The target was a DUF411 domain-containing protein from Gammaproteobacteria.

Target sequence: MKIVKSFLAAGLLAINAGVSAEEAAEITVYRSPTCSCCEKWLAHLQQDKFTVKDIVIGDIQAIKAKYGVTAELASCHTAIINGYVIEGHVPAGDIRTLLKSKPKVVGIAVPGMPAGTPGMEMGTKKEAYDVVSFDAQHRVQVFNSYQGSQ

Starting minibinder sequence: GIEEILLELAKNAKDPSEYEYLFYLYKVFIEDNASKKTKRRFMKYFEKPARKSPFLRVEFDRIFYKQ

Predicted complex (target, then binder):
Amino acid sequence: MKIVKSFLAAGLLAINAGVSAEEAAEITVYRSPTCSCCEKWLAHLQQDKFTVKDIVIGDIQAIKAKYGVTAELASCHTAIINGYVIEGHVPAGDIRTLLKSKPKVVGIAVPGMPAGTPGMEMGTKKEAYDVVSFDAQHRVQVFNSYQGSQ
Amino acid sequence: GIEEILLELAKNAKDPSEYEYLFYLYKVFIEDNASKKTKRRFMKYFEKPARKSPFLRVEFDRIFYKQ
Repeated sequence: MKIVKSFLAAGLLAINAGVSAEEAAEITVYRSPTCSCCEKWLAHLQQDKFTVKDIVIGDIQAIKAKYGVTAELASCHTAIINGYVIEGHVPAGDIRTLLKSKPKVVGIAVPGMPAGTPGMEMGTKKEAYDVVSFDAQHRVQVFNSYQGSQ
Repeated sequence: GIEEILLELAKNAKDPSEYEYLFYLYKVFIEDNASKKTKRRFMKYFEKPARKSPFLRVEFDRIFYKQ
């Protein structure tokens, strides 16, 4: 009957619409002019099909203060996606997990510049590091953990 | 060697983002095999730039004081 064929076509369209909506998210990245490791992190995000808006500024510290990034969480760049703060060399997969789970946090961070994070892959040294979440009261929790080389 | 190259770069660096990268290079290439003398030489060049931003200050303490 004609009705059964129409439902099958509608099902296929629904699948396509869902995929397109999730992959269209724009991430705005604030960085200093001379941050070459930031550029490599941007490329990592683009390879994971994020749309990147790259904003080069002289006063990155003012941006960190605006978005509630404390010195202990700080890294070389600060990014914003869907109202979440992404601080530092956070792997694209963890950004995806954040956007899917939508926890009640300000954002996630990789504090400092651990060797072996995306964009910090010079040499053979790989440090153990955590991706942490943080909230408006500056409470910090482990969001994901990565092993160092041994 | 690489110690002298990085010290020369640290001497000539001007802005905080250049020092951010130098802190990283120190961690990767120098830190694990550094003598006390070498650590003090880098600490001396890094100390004043570390005061220019809260990020560099915390990173300096992580490298040299491990707290």

All structures were predicted, and every binding outcome was inferred from them rather than measured.

As a result of Lys27Trp and Arg57Gly in the binder, predicted affinity fell below that of the starting design. Lys27, in helix 2, had formed a salt bridge with target Glu127 and hydrogen bonds to the target's Met113 backbone and, through its own backbone, Lys125. Arg57, in helix 4, had no consistent partner. The variant could not be placed reliably on the target. Losing the lysine's charge or loosening a helix with glycine could each have contributed. The starting design remained the current lead.

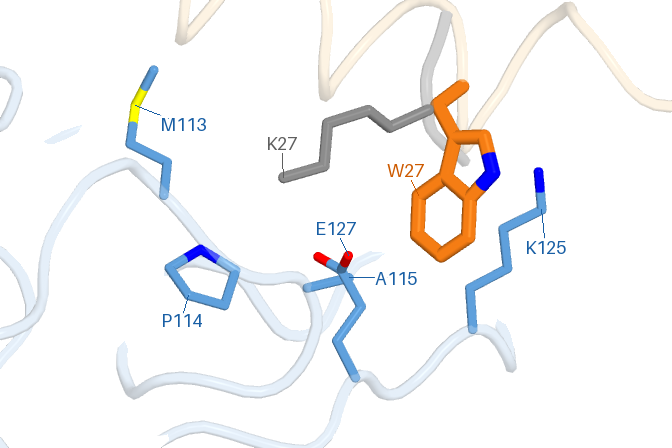
Lys27Trp beside target Met113, Pro114, Ala115, Lys125 and Glu127, with the old side chain gray, the new one orange and target residues blue. The close-ups each come from a single predicted structure, whose polar contacts are dashed; the text follows the consensus of the predictions, so the two can differ.

Glu59Tyr in helix 4 was a probable impairment to predicted binding. The glutamate had only grazed target Gly112 and Met113, and the tyrosine design had no dependable bound structure. A bulky ring may have fitted poorly against that target loop.

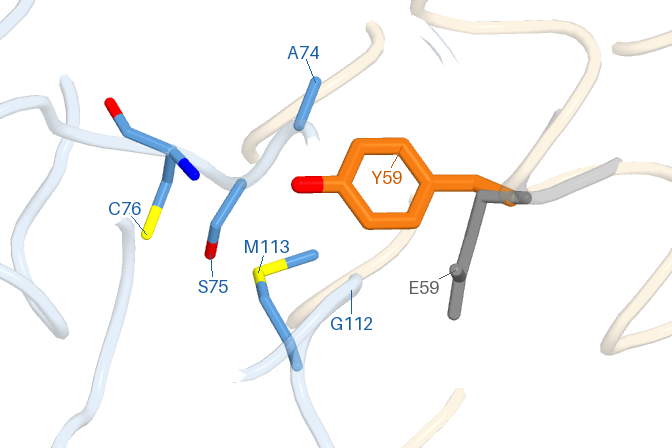
Glu59Tyr with target Ala74, Ser75, Cys76, Gly112 and Met113.

Here Phe29Tyr together with Ile63Val lowered computed binding. Phe29, in helix 2, had rested against target Met122, while Ile63, in helix 4, made no lasting contact. The new binding mode was uncertain. An added hydroxyl might have been unwelcome beside a nonpolar methionine, but the substitutions were not separated.

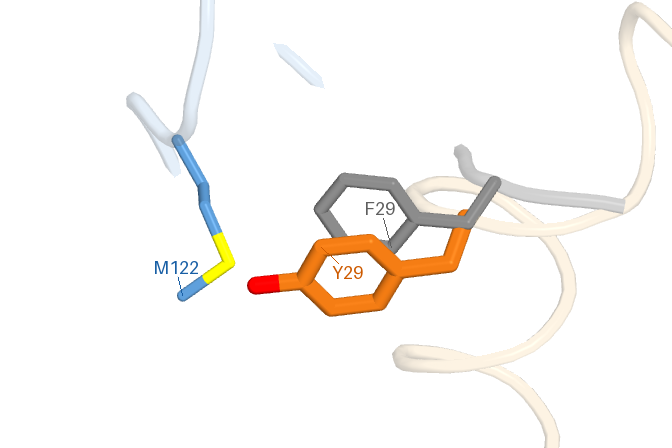
Phe29Tyr beside target Met122.

Against the current lead, Val28Phe was predicted to make a poorer binder. This helix 2 valine had lain at the edge of contact with target Ala115, Met122, Gly123 and Lys125. No convincing complex emerged with phenylalanine, suggesting that the space was too tight for a ring.

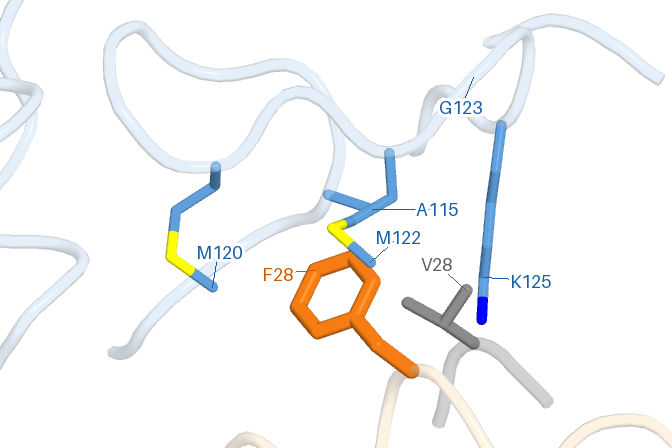
Val28Phe among target Ala115, Met120, Met122, Gly123 and Lys125.

With Lys27Met and Phe55Ala, expected affinity decreased. Phe55, in helix 4, had packed against target Ala74, Ser75, Gly112 and Met113. Alanine removed most of that side chain, while methionine kept roughly the lysine's reach without its charge for target Glu127. Either loss could have explained why the design found no well-defined position.

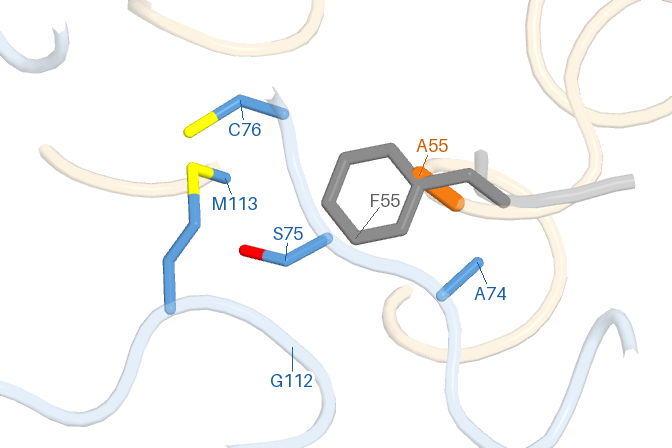
Phe55Ala, overlaid on the earlier design's pose, with target Ala74, Ser75, Cys76, Gly112 and Met113.

Lys27Glu paired with Arg57Gln was a probable setback for modelled binding. The complex was too uncertain to read, but reversing the charge at binder position 27 would have set one carboxylate against another at target Glu127. Repulsion was plausible, although a contribution from Arg57Gln could not be excluded.

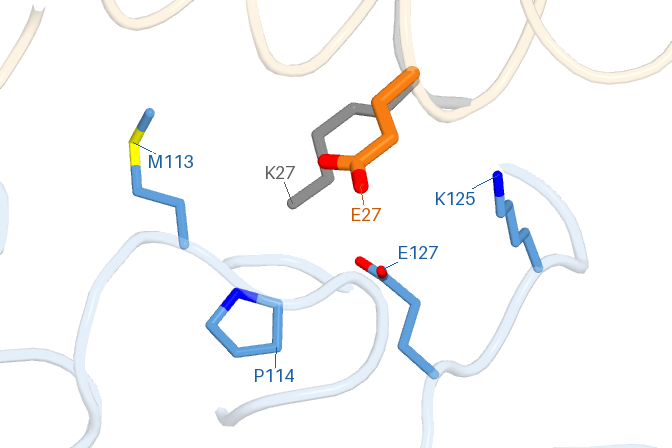
Lys27Glu, overlaid on the earlier design's pose, with target Met113, Pro114, Lys125 and Glu127.

Here Arg62Lys reduced predicted binding. The helix 4 arginine had hydrogen-bonded to the backbone of target Glu72 and leaned on target Pro111. Lysine preserved the charge yet gave no trustworthy pose, which suggested that the site depended on arginine's longer reach or its flat, hydrogen-bonding guanidinium group.

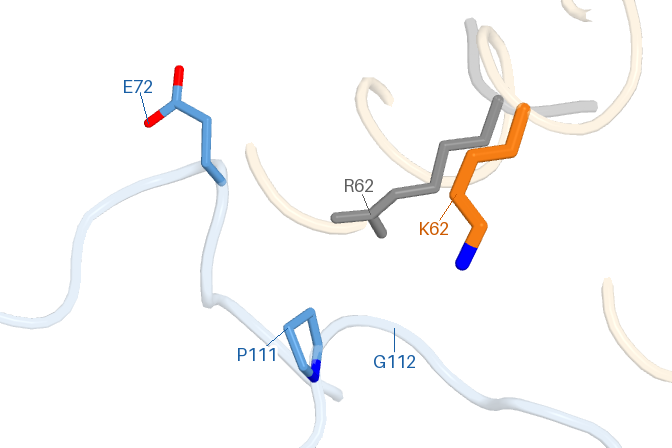
Arg62Lys with target Glu72, Pro111 and Gly112.

Compared with the current lead, Pro54Tyr was predicted to leave the binder weaker. The proline had sat against target Gln61 and Ala71, and the tyrosine design's placement was unresolved. Replacing a compact, rigid residue may have crowded the interface or altered the shape of helix 4.

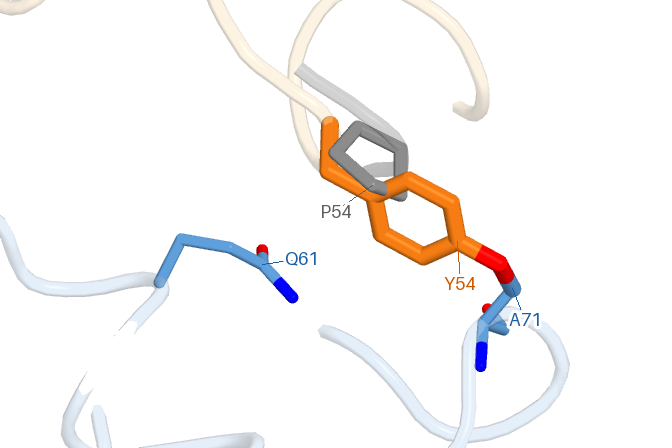
Pro54Tyr near target Gln61 and Ala71.

After Arg57Lys, predicted affinity held about level. Neither side chain engaged the target consistently, which fitted a position tolerant of a conservative exchange. Elsewhere, binder Glu59 gained packing with target Gly112 and a hydrogen bond to the target's Met113 backbone, while binder Arg62 lost its bond to target Glu72. The substitution was not kept, and the starting design was still the current lead.

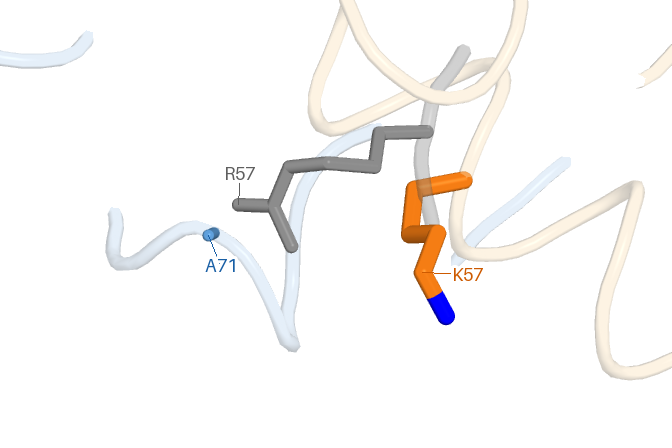
Arg57Lys with target Ala71.

Glu18Gln in helix 2 was a probable improvement in predicted binding. The glutamate had just brushed target Thr34, and the glutamine had no persistent contact in this design, so the contacts did not explain the gain. Removing a negative charge near the binder's own Asp15 and Glu20 may have eased local repulsion. This design became the current lead.

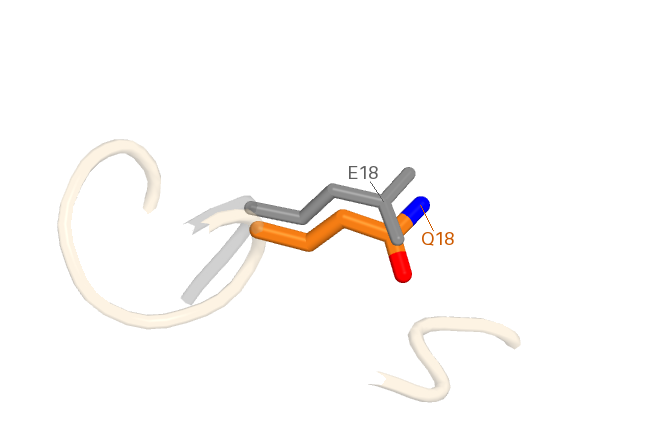
Glu18Gln, with no target residue close enough to be drawn.

Here Glu20Met raised computed binding greatly. The helix 2 glutamate had made light contact with target Cys76 and Met113, whereas methionine packed against Met113. A flexible, nonpolar side chain probably suited this sulfur-rich patch better than a carboxylate, which is costly to strip of water. Nearby, binder Tyr21 gained contact with target Cys37, binder Asp15 settled against target Thr34, and binder Ser17 moved its hydrogen bond from target Thr34 to Ser32. Binder Pro54 and Phe55 lost contact with target Gln61 and Gly112, respectively. Glu20Met was carried forward alongside Glu18Gln.

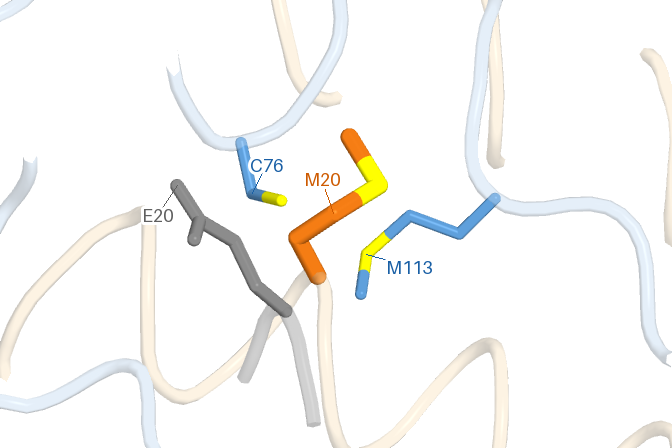
Glu20Met beside target Cys76 and Met113.

Against the current lead, Pro16Asp with Ile63Val was predicted to make a better binder. Pro16, in helix 2, had lacked a regular partner, but aspartate hydrogen-bonded to target Gln61, whose amide is a natural donor for a carboxylate. Binder position 63 still made no stable contact, and binder Arg62 gained packing against target Pro111. The new hydrogen bond was an appealing explanation, though neither substitution was tested alone. Both joined the current lead.

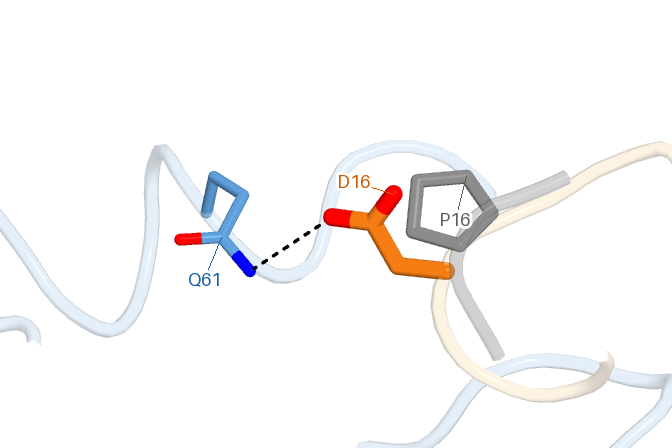
Pro16Asp with target Gln61.

As a result of Lys27His, modelled affinity dropped sharply. Histidine kept the backbone hydrogen bond to target Lys125 and both touched and hydrogen-bonded to target Glu127. However, it lost the lysine's salt bridge there and the bond to the target's Met113 backbone. Binder Glu31 also lost its salt bridge to target Lys125, binder Tyr24 its bond to the backbone of target Glu121, and binder Arg62 its contact with target Pro111. A shorter, mostly neutral ring apparently could not replace a long, charged side chain, and lysine was retained.

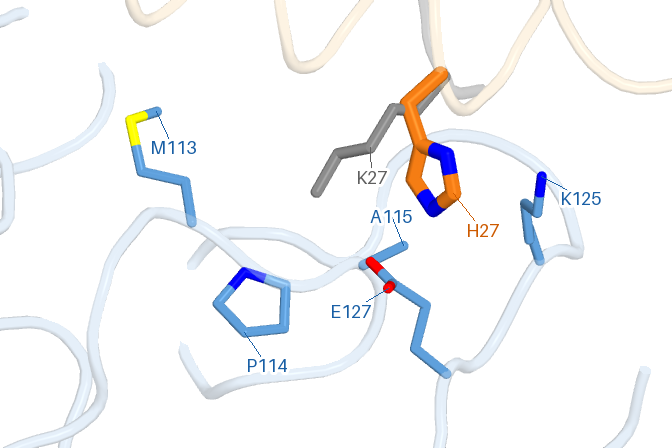
Lys27His with target Met113, Pro114, Ala115, Lys125 and Glu127.

Phe29Val was probably a wash for predicted binding. Valine scarcely reached target Met122, where phenylalanine had packed, and binder Tyr24 again lost its hydrogen bond to target Glu121. Neither that bond nor the aromatic ring at position 29 therefore seemed essential in this background. The current lead kept Phe29.

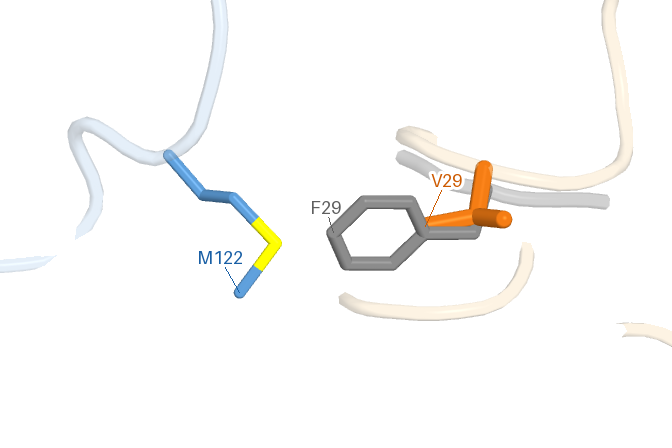
Phe29Val beside target Met122.

Here Lys27Trp, this time alone, lowered expected binding severely. Tryptophan spread across target Ala115, Lys125, Lys126 and Glu127 and kept the backbone bond to Lys125, while binder Asp32 gained packing on that same lysine. The salt bridge to target Glu127 and the bond to target Met113 disappeared, as they had with histidine. Binder Arg62 also let go of target Glu72 and Pro111, and binder Tyr24 of target Glu121. Broader packing seemed a poor trade for the lysine's polar interactions, and the design was set aside.

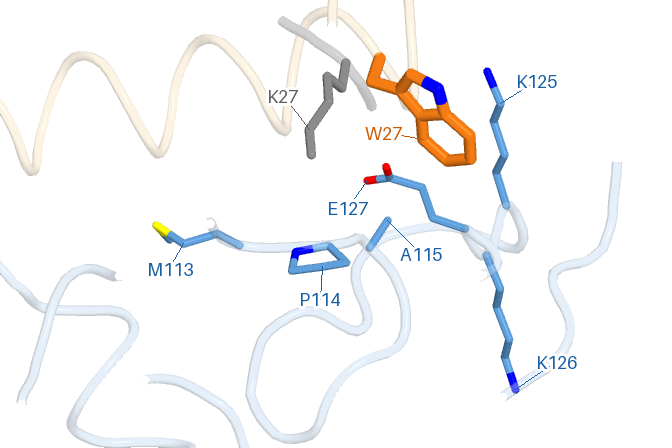
Lys27Trp among target Met113, Pro114, Ala115, Lys125, Lys126 and Glu127.

Relative to the current lead, Glu59Arg was predicted to give a far poorer binder. Where glutamate had skimmed target Gly112 and Met113, arginine packed against Gly112 and hydrogen-bonded to the backbones of target Glu72 and Ala74. Binder Arg62 lost its contact with target Pro111, and binder Tyr24 its bond to target Glu121. These changes did not readily account for so large a decline. Since tyrosine had also fared worse here, bulk may have been the shared problem, perhaps compounded by repulsion from Arg62 one helical turn away. Glutamate stayed.

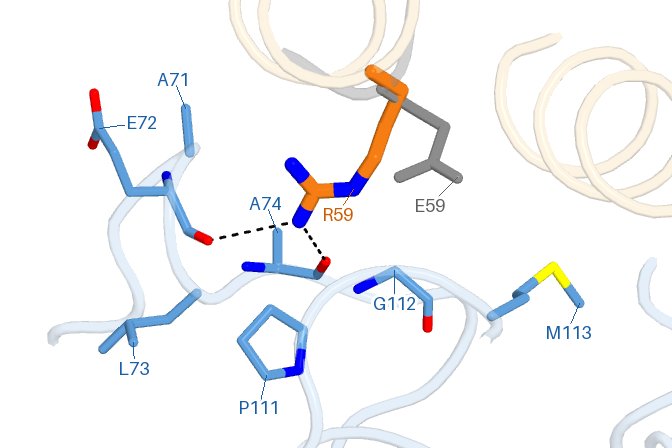
Glu59Arg with target Ala71 to Ala74 and Pro111 to Met113.

The best design overall carried Pro16Asp, Glu18Gln, Glu20Met and Ile63Val. It was predicted to bind far better than the starting design, and its interface was modelled with confidence.

Final sequence: GIEEILLELAKNAKDDSQYMYLFYLYKVFIEDNASKKTKRRFMKYFEKPARKSPFLRVEFDRVFYKQ

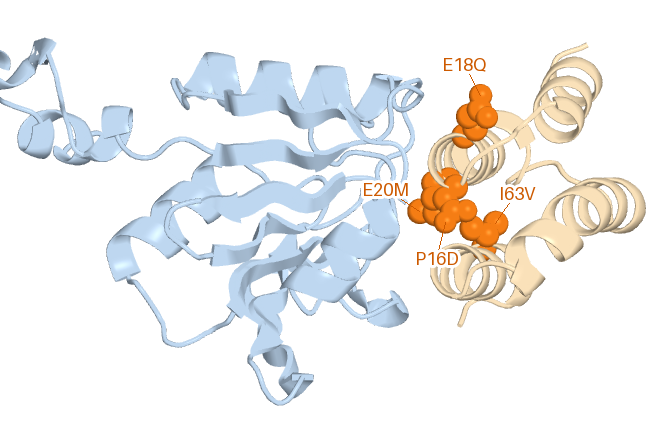
The final complex, with the target pale blue, the binder pale orange and the side chains that differ from the start shown as orange spheres.

On binder helix 2, the predictions favored a flexible, nonpolar side chain at position 20, with methionine lying against target Gly112 and Met113. They also favored a long, positive one at 27, where lysine linked target Glu127 and the Met113 backbone. Single substitutions gave these positions the strongest support. Neutral glutamine was preferred to glutamate at 18 and touched target Thr34 in the final model. A hydrogen-bond acceptor at 16, facing target Gln61, was favored too, though tested only together with Val63.

Other binder residues carried the modelled interface without ever being varied. Aromatic Tyr21 covered target Cys37 and Met120, and Tyr24 lay on target Ala115, Met120 and Met122 while hydrogen-bonding to that loop's backbone. Polar Asp15 and Ser17 bonded to target Thr34 and Ser32, and acidic Glu31 and Asp32 paired with target Lys125. On helix 4, Val58 met target Ala71 and Glu72. Beside it, the predictions favored arginine over lysine at 62 for target Glu72 and Pro111 and, less certainly, keeping aromatic Phe55 against target Gln61, Ala74 and Ser75.

The predictions argued against giving up the positive charge at binder position 27 and against placing large rings at 28, 54 or 59, or arginine at 59. New contacts alone were no guarantee of better computed binding, which favored matching the target's nonpolar patch while preserving the charged anchors around it.